# A minibinder against a lipocalin-like domain

A phenylalanine on one of the target's strands, with other aromatic rings close by, gives this site its character. Around it lie serines, threonines and charged residues of both signs. The target is a lipocalin-like domain-containing protein from a Marinimicrobia bacterium, and the binder is a helical protein of 63 residues.

Target sequence: MKLFTILFTLMMMSCTISNESVINGAWQYVSGNYKSDDSTTNITSDDVKSIKIYSNNHYSLITQFVSSDNFFAHSGLFNLDGESYTESFKIHKNTEKIGKSETFRYELNNNQLIISNDYMREVWEKIEE

Starting binder: MDDDDDDDDEELMKKAFELIKEMREKGVSEEDIRKVFEAGMYLYENAPSEELEEFIEEMRKAL

A model of the two together, with the target as the first chain:
């Protein structure tokens, strides 16, 4: 009885997927809410196309504005610690940002990544193959 | 977070979002607000911080 219970528990634990494993892959921007006090700007994938790719402890981001030729891209390291998500910039066109980090709160499941702070909330969706 | 450079970026983001609030309060269309928002995002990511600061000031003068 106890030995079988221990083996079953170990099997269930080995099936647990960590946030570090779930985040790996490609994600597309769905929407963003950006605010100051009672003023809110809502952006969707009709306005902005963006892909963020995570592999191990690295991320890459490319963003294009639909209505213009403008884009931005950057990459570096990422870290998940509790409910905190941190991007550390290694490659960035704005060279003032190289060596800096930005930290957000995050929520994550198999299909959705939400990144937020006091001024913004972004929803990202897993890109299925 | 304890880095002075991080505080400067947060203050710059606050200034940009405050400009958007002012534009909305003055009756600027949501379409024009979105264009300014996207230009601000572009400058924040692609240019030294003083270019976004200058953009914010020029837009505020036009209000």
């Amino acid at each position: 009885m106890k030995l079988f219970t221990i083996l079953f528990t170990l099997m269930m634990m080995s099936c647990t997927i960590s946030n570090e494993s779930v985040i790996n892959g490609a994600w597309q921007y769905v929407s963003g809410n950006y605010k100051s006090d009672d003023s809110t700007t809502n952006i969707t994938s009709d306005d902005v196309k963006s892909i963020k790719i995570y592999s191990n402890n690295h991320y890459s981001l490319i963003t294009q504005f639909v209505s213009s030729d403008n884009f931005f891209a950057h990459s570096g390291l990422f870290n998940l610690d509790g409910e905190s998500y941190t991007e550390s910039f290694k490659i960035h066109k704005n060279t003032e940002k190289i060596g800096k980090s930005e930290t957000f709160r995050y929520e994550l499941n198999n299909n959705q990544l939400i990144i937020s702070n006091d001024y913004m909330r972004e929803v990202w969706e897993k890109i299925e193959e | 977070m304890d880095d002075d450079d991080d505080d400067d970026d947060e203050e710059l983001m606050k200034k940009a979002f405050e400009l958007i609030k002012e534009m909305r309060e003055k009756g600027v269309s949501e379409e024009d607000i979105r264009k300014v928002f996207e230009a601000g995002m572009y400058l924040y990511e692609n240019a030294p911080s003083e270019e976004l600061e200058e953009f914010i000031e020029e837009m505020r003068k036009a209000l």

Every structure and outcome here is a computed prediction, and no affinity is measured. Each mutant is built on the best design so far, called the working design, and compared with it. Replacements always refer to the binder.

## The histidine and the acidic residues

K14N with E45D is predicted to be severely damaging. Binder Glu45 hydrogen-bonds to target His92 through its side chain and to Asn94 backbone to backbone; the shorter aspartate loses both. Binder Asn14 hardly reaches target Tyr119, against which the lysine rests. Lost reach at either position could explain the result.

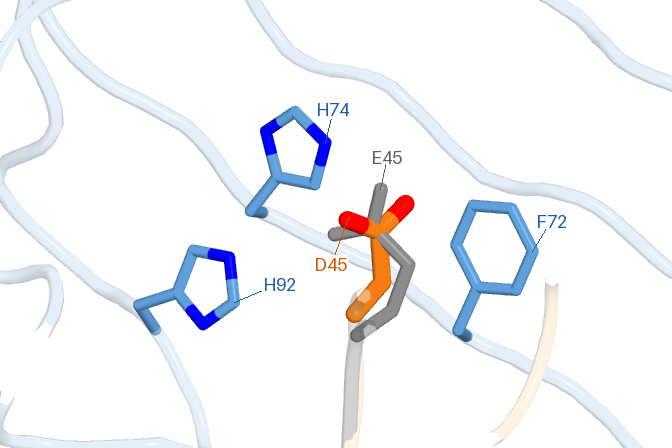
E45D near target Phe72, His74 and His92, with the old side chain gray, the new one orange and target residues blue. These views use one predicted model apiece and draw its polar contacts as dashes; some don't hold up in repeat predictions, and the text doesn't count them.

The pair D6E and R34K is predicted to be advantageous and enters the working design. Binder Lys34 keeps the arginine's contact with target Ile43 and its salt bridge to Asp47. Binder Glu6, like the aspartate, only grazes the target. Such similar contacts leave the gain unexplained.

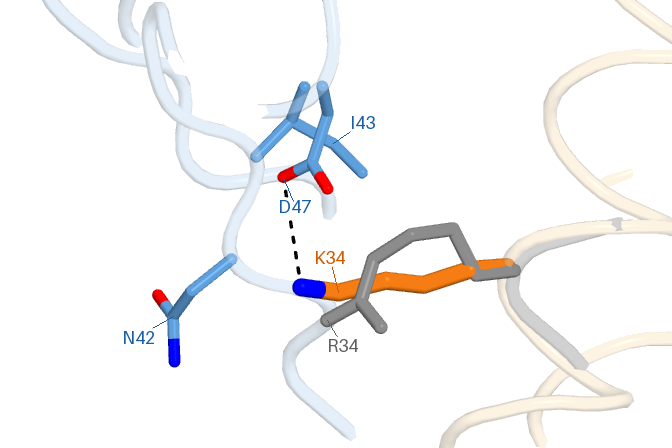
R34K beside target Asn42, Ile43 and Asp47.

Combining K14N with K21L is predicted to be damaging. Binder Lys21 lies along target Ser36, Asp37 and Ser39, pairing its charge with the aspartate, whereas leucine touches only Ser39. Binder Asn14 again falls short of target Tyr119. The missing salt bridge is a plausible cost, though the replacements are not separated.

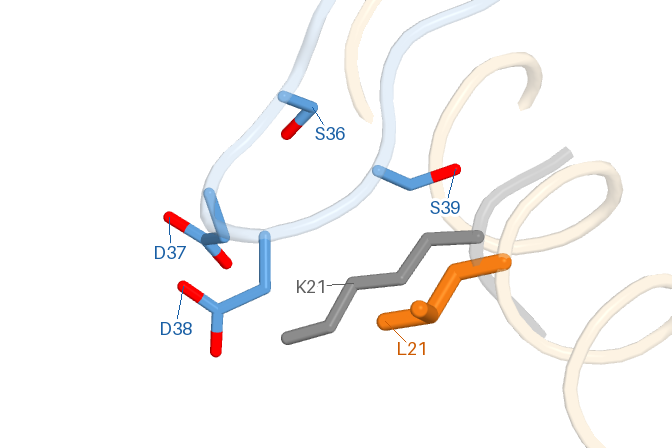
K21L beside target Ser36, Asp37, Asp38 and Ser39.

## The aromatic surface and the hydroxyl-rich strand

E10F together with N46D is predicted to be severely damaging, and no reliable complex emerges. In the working design, binder Glu10 rests on target Tyr119, while binder Asn46 hydrogen-bonds to the backbone of target Phe71. Aspartate lacks the amide's hydrogen-bond donor, which may matter, but the bulky ring at position 10 could also be responsible.

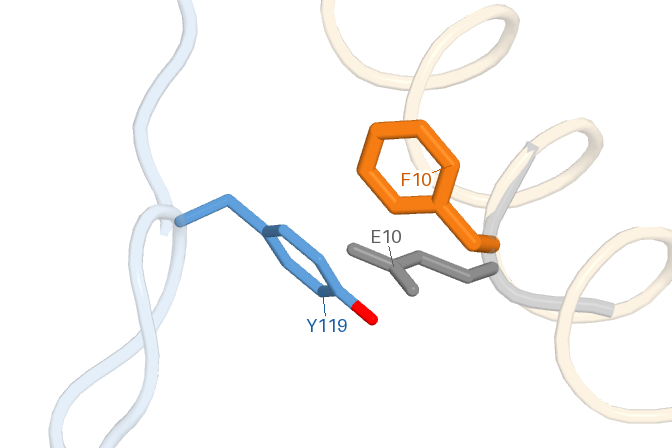
E10F near target Tyr119, with the mutant laid onto the earlier pose.

A mutant carrying I20L, K21F, F37H and Y44F is predicted to be highly damaging. Binder Phe21 gives up the salt bridge to target Asp37. Binder Phe44, lacking tyrosine's hydroxyl, loses hydrogen bonds to target Lys97 and Glu102. Binder His37 still meets target Tyr34 and Ile43, although with a more polar ring, and binder Leu20 only brushes target Thr41. The lost polar bonds are reasonable suspects.

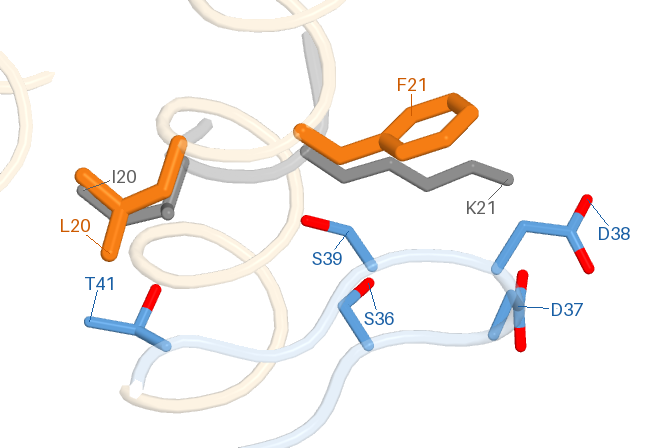
K21F and I20L near target Ser36, Asp37, Ser39 and Thr41.

For K14M, I20W, R24Y and K34R together, the effect is predicted to be severely damaging. The complex is too uncertain to read new contacts from. Binder Arg24 normally hydrogen-bonds to target Ser39, Thr40 and Thr41, and large rings at positions 20 and 24 may fit poorly against that polar strand. Arginine at 34 is a less likely cause, since the starting binder accommodates it.

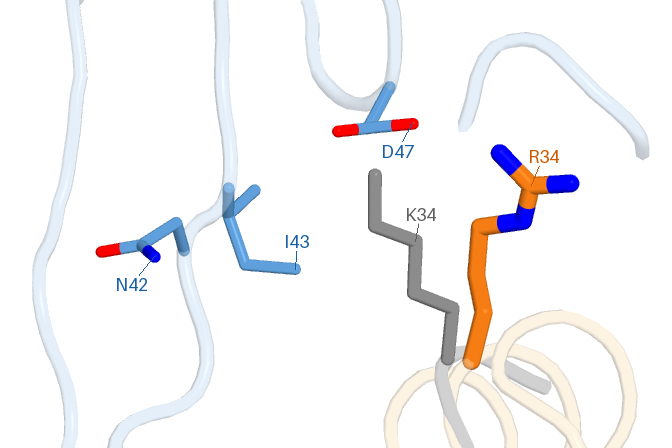
K34R near target Asn42, Ile43 and Asp47, with the mutant laid onto the earlier pose.

Y42I with E45Q is predicted to be advantageous, and both are carried forward. Binder Ile42 keeps the tyrosine's contacts with target Phe65 and Asn70 and adds Phe71, so a compact hydrophobic group seems to suit these rings. Binder Gln45 has glutamate's length, retains the hydrogen bonds to target His92 and lies more closely against it. Binder Glu38 also gains a hydrogen bond to target Ser68.

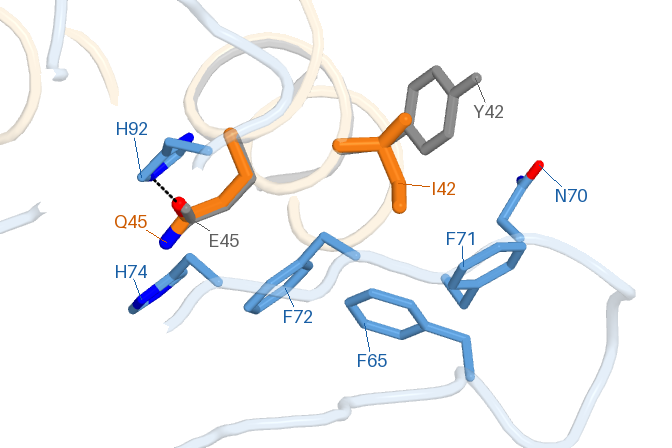
E45Q and Y42I among target Phe65, Asn70, Phe71, Phe72 and His92.

E10Q and A47N are predicted to be tolerated, with essentially no change, so the working design stays as it is. Binder Gln10 still rests on target Tyr119 and removes a negative charge near Asp118, without evident benefit. Binder position 47 bonds to target Asn94 through its backbone, which either side chain allows.

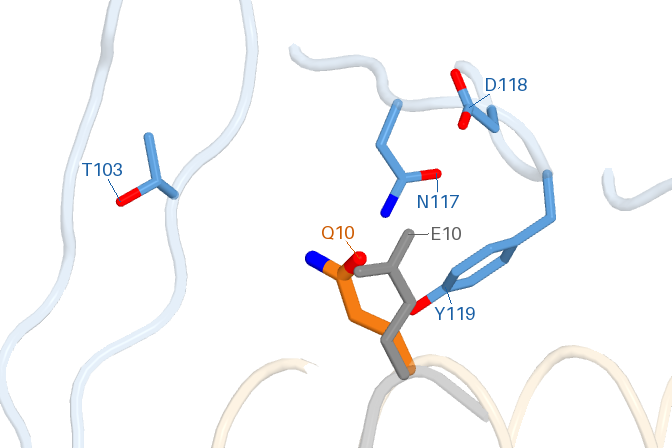
E10Q near target Thr103, Asn117, Asp118 and Tyr119.

When A47N is paired with R24K, the result is predicted to be severely damaging, with no dependable binding arrangement. Because A47N is accommodated in the previous mutant, suspicion falls on R24K. Lysine keeps the charge but lacks the broad guanidinium group with which binder Arg24 bridges target Ser39 and Thr41. Hydrogen-bond geometry therefore seems to matter here beyond charge.

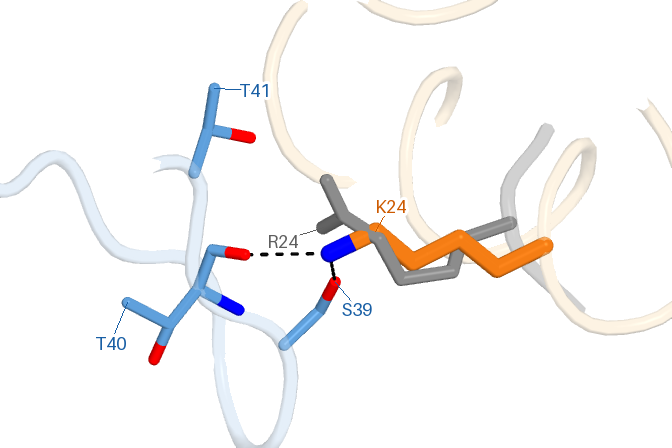
R24K beside target Ser39, Thr40 and Thr41.

The combination of E6D, K34R, F37A and Q45E is predicted to be strongly damaging. Binder Phe37 fits against target Tyr34, Ile43 and Phe65, and alanine holds none of these contacts. Binder Asp6 loses the glutamate's hydrogen bond to the backbone of target Thr103, while binder Arg34 and Glu45 keep their main polar bonds. Those three replacements restore starting residues, leaving the missing ring as the likeliest major cost.

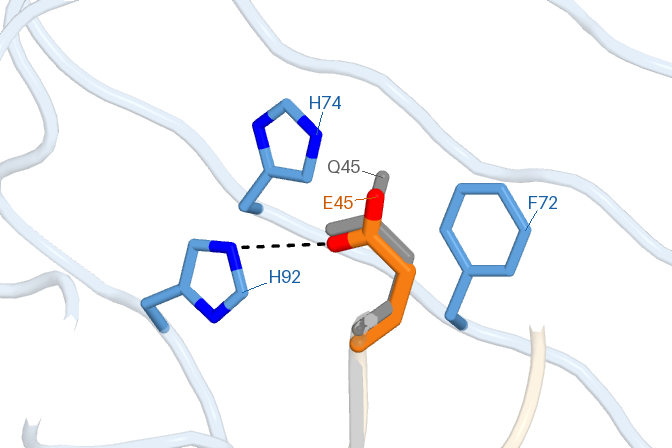
Q45E near target Phe72, His74 and His92.

K14M, R24D, I42M and N46M are together predicted to be severely damaging, and the binder finds no convincing placement. Binder Asp24 cannot donate arginine's hydrogen bonds to target Ser39 and Thr41, nor can binder Met46 reproduce asparagine's bond to the backbone of target Phe71. Either loss might suffice, and the methionines at 14 and 42 cannot be judged separately.

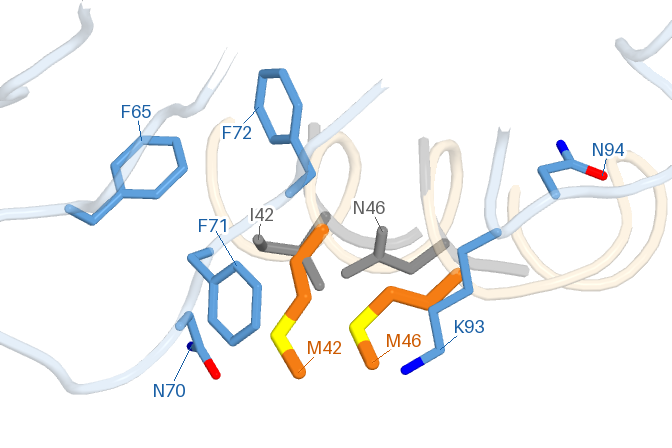
I42M and N46M near target Phe65, Phe71, Phe72 and Lys93, with the mutant laid onto the earlier pose.

Pairing E6D with N46D is predicted to be highly damaging. The binder shifts, and its Asp46 merely skims target Phe72 and Asn94, having lost the bond to Phe71. Binder Asp6 again loses its hold on target Thr103, and binder Met41 and Ile42 slip off target Phe72 and Phe71, respectively. As the starting binder already has Asp6, the amide at 46 is probably the larger loss.

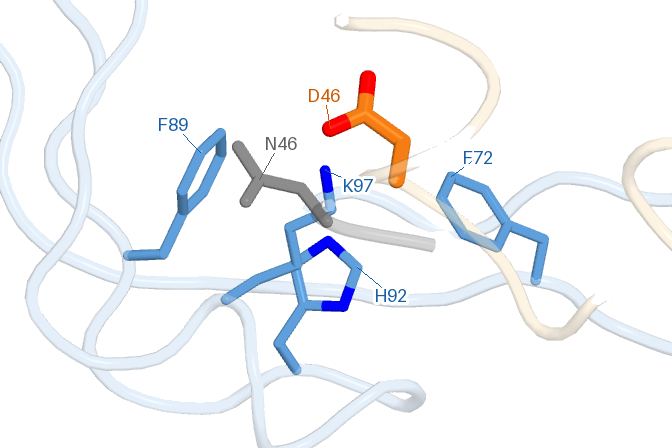
N46D near target Phe72, Phe89, His92 and Lys97, with the old binder laid onto the new pose.

F17W with R24V is predicted to be strongly damaging. Binder Phe17 touches target Tyr34 and Tyr119; the larger tryptophan keeps Tyr34 but trades Tyr119 for Lys35 and Ser36. Binder Val24 is too short and nonpolar to replace arginine's hydrogen bonds. This fits the other results at position 24, so the tryptophan's own effect remains unclear.

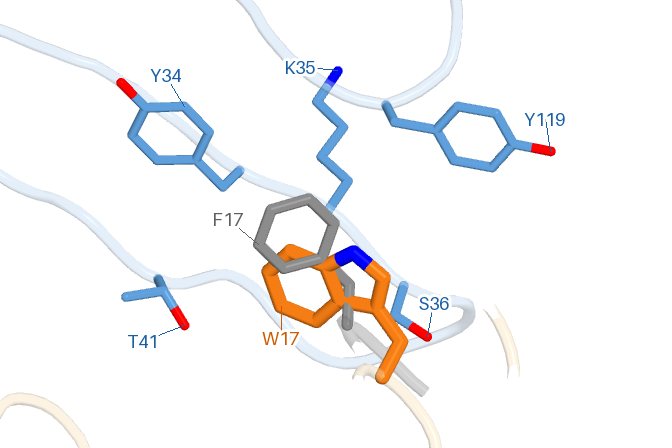
F17W among target Tyr34, Lys35, Ser36, Thr41 and Tyr119.

## The polar rim and the neighboring packing

D5T and E38I are predicted to be very damaging as a pair. Binder Thr5 still touches target Lys100, though without aspartate's complementary charge. Binder Ile38 stays against target Phe65 but cannot make glutamate's hydrogen bonds to Ser68 and Asn70. Binder Met13 and Lys14 also leave target Tyr119. Position 38 may need a polar tip even beside an aromatic ring.

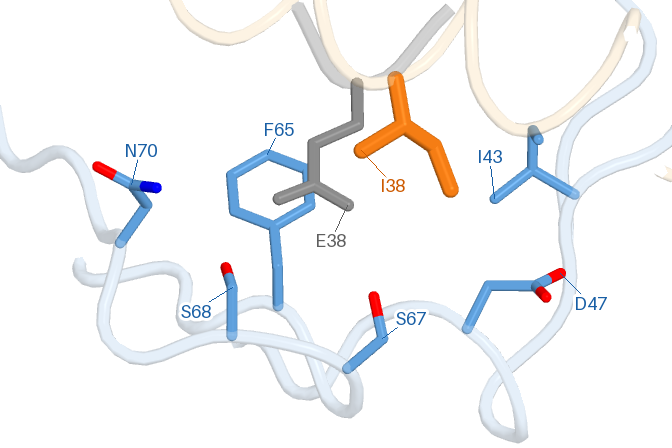
E38I near target Phe65, Ser67, Ser68 and Asn70.

The mutant with E6S and E18Q is predicted to be tolerated, making no real difference, and is not kept. Binder Ser6 loses the hydrogen bond to target Thr103, while binder Gln18 gains one to target Ser36, which the glutamate only grazes. The effects may cancel, or both may be minor.

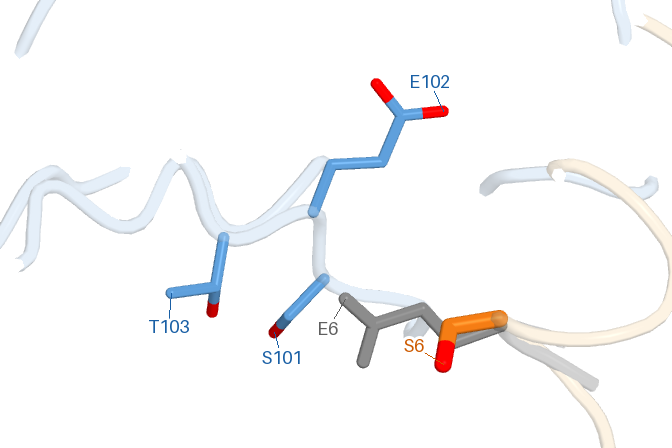
E6S beside target Ser101, Glu102 and Thr103.

Together, E10Q, I20L, G40I and A47N are predicted to be advantageous, and all join the working design. Binder Leu20 settles against target Thr41, which isoleucine scarcely reaches. Binder Ile40 makes no lasting target contact, but replacing glycine may steady its helix. Binder Gln10 and Asn47 keep their contacts with target Tyr119 and Asn94. Since that pair is neutral on its own, the gain probably involves position 20, position 40 or both.

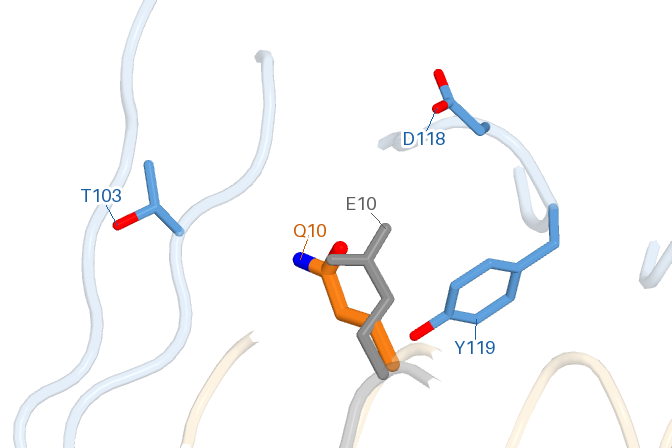
E10Q near target Thr103, Asp118 and Tyr119.

L20Q with I42M is predicted to be severely damaging. Binder Gln20 forms new hydrogen bonds to target Ser39 and Thr41, and binder Met42 extends its contacts to target Phe72. However, the binder shifts, bringing its Glu38 near the like charge of target Asp47 and pulling its Glu6 and Met13 away from the target. Local gains seem to come at the expense of the overall fit.

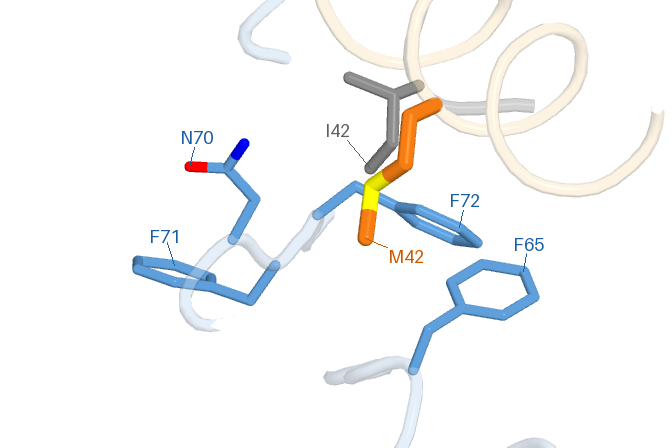
I42M among target Phe65, Asn70, Phe71 and Phe72.

Q45E with N47A is predicted to be tolerated, leaving the outcome about level, and the working design is retained. Binder Glu45 preserves the hydrogen bonds to target His92 and Asn94, and binder Ala47 keeps the backbone bond to Asn94. Length thus appears more important than charge at 45, which hints that Y42I supplies much of their earlier joint gain.

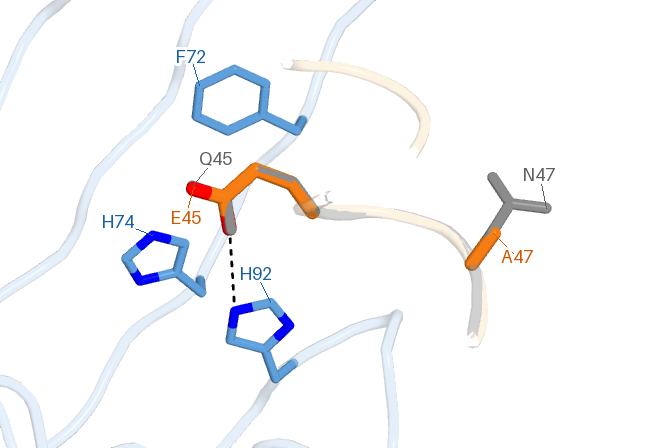
Q45E and N47A with target Phe72, His74 and His92.

## The whole interface

The best design carries D6E, E10Q, I20L, R34K, G40I, Y42I, E45Q and A47N. It is predicted to be greatly advantageous over the start, and its modelled interface is confident.

Final binder: MDDDDEDDDQELMKKAFELLKEMREKGVSEEDIKKVFEAIMILYQNNPSEELEEFIEEMRKAL

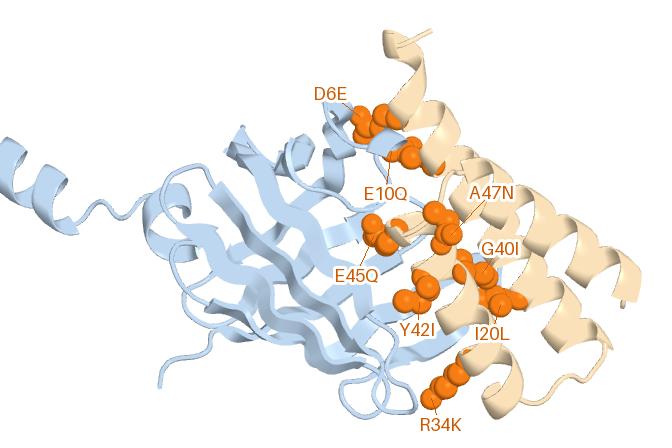
The final complex, with the target pale blue, the binder pale orange and side chains that differ from the start as orange spheres.

The predictions favor a hydrophobic center. Binder Phe17 and Phe37 cover target Tyr34, while binder Met41 and Ile42 meet the cluster of target Phe65, Phe71 and Phe72. Binder Leu20 adds packing against target Thr41.

Around that center, they favor polar side chains with the reach to meet specific partners. The clearest cases are binder Arg24, for target Ser39 and Thr41, and binder Asn46, for the backbone of target Phe71. Binder position 45 takes glutamine or glutamate for target His92. Lysines at binder positions 21 and 34 complement target Asp37 and Asp47, binder Glu38 reaches target Ser68 and Asn70, and binder Tyr44 links target Lys97 and Glu102. Binder positions 6 and 47 appear more permissive.

Because every mutant combines replacements, these preferences are inferences. The predictions argue against replacing binder Arg24 or Asn46, shortening positions 14 or 45, removing the ring at 37, and exchanging the polar tips at 21, 38 or 44 for purely hydrophobic groups.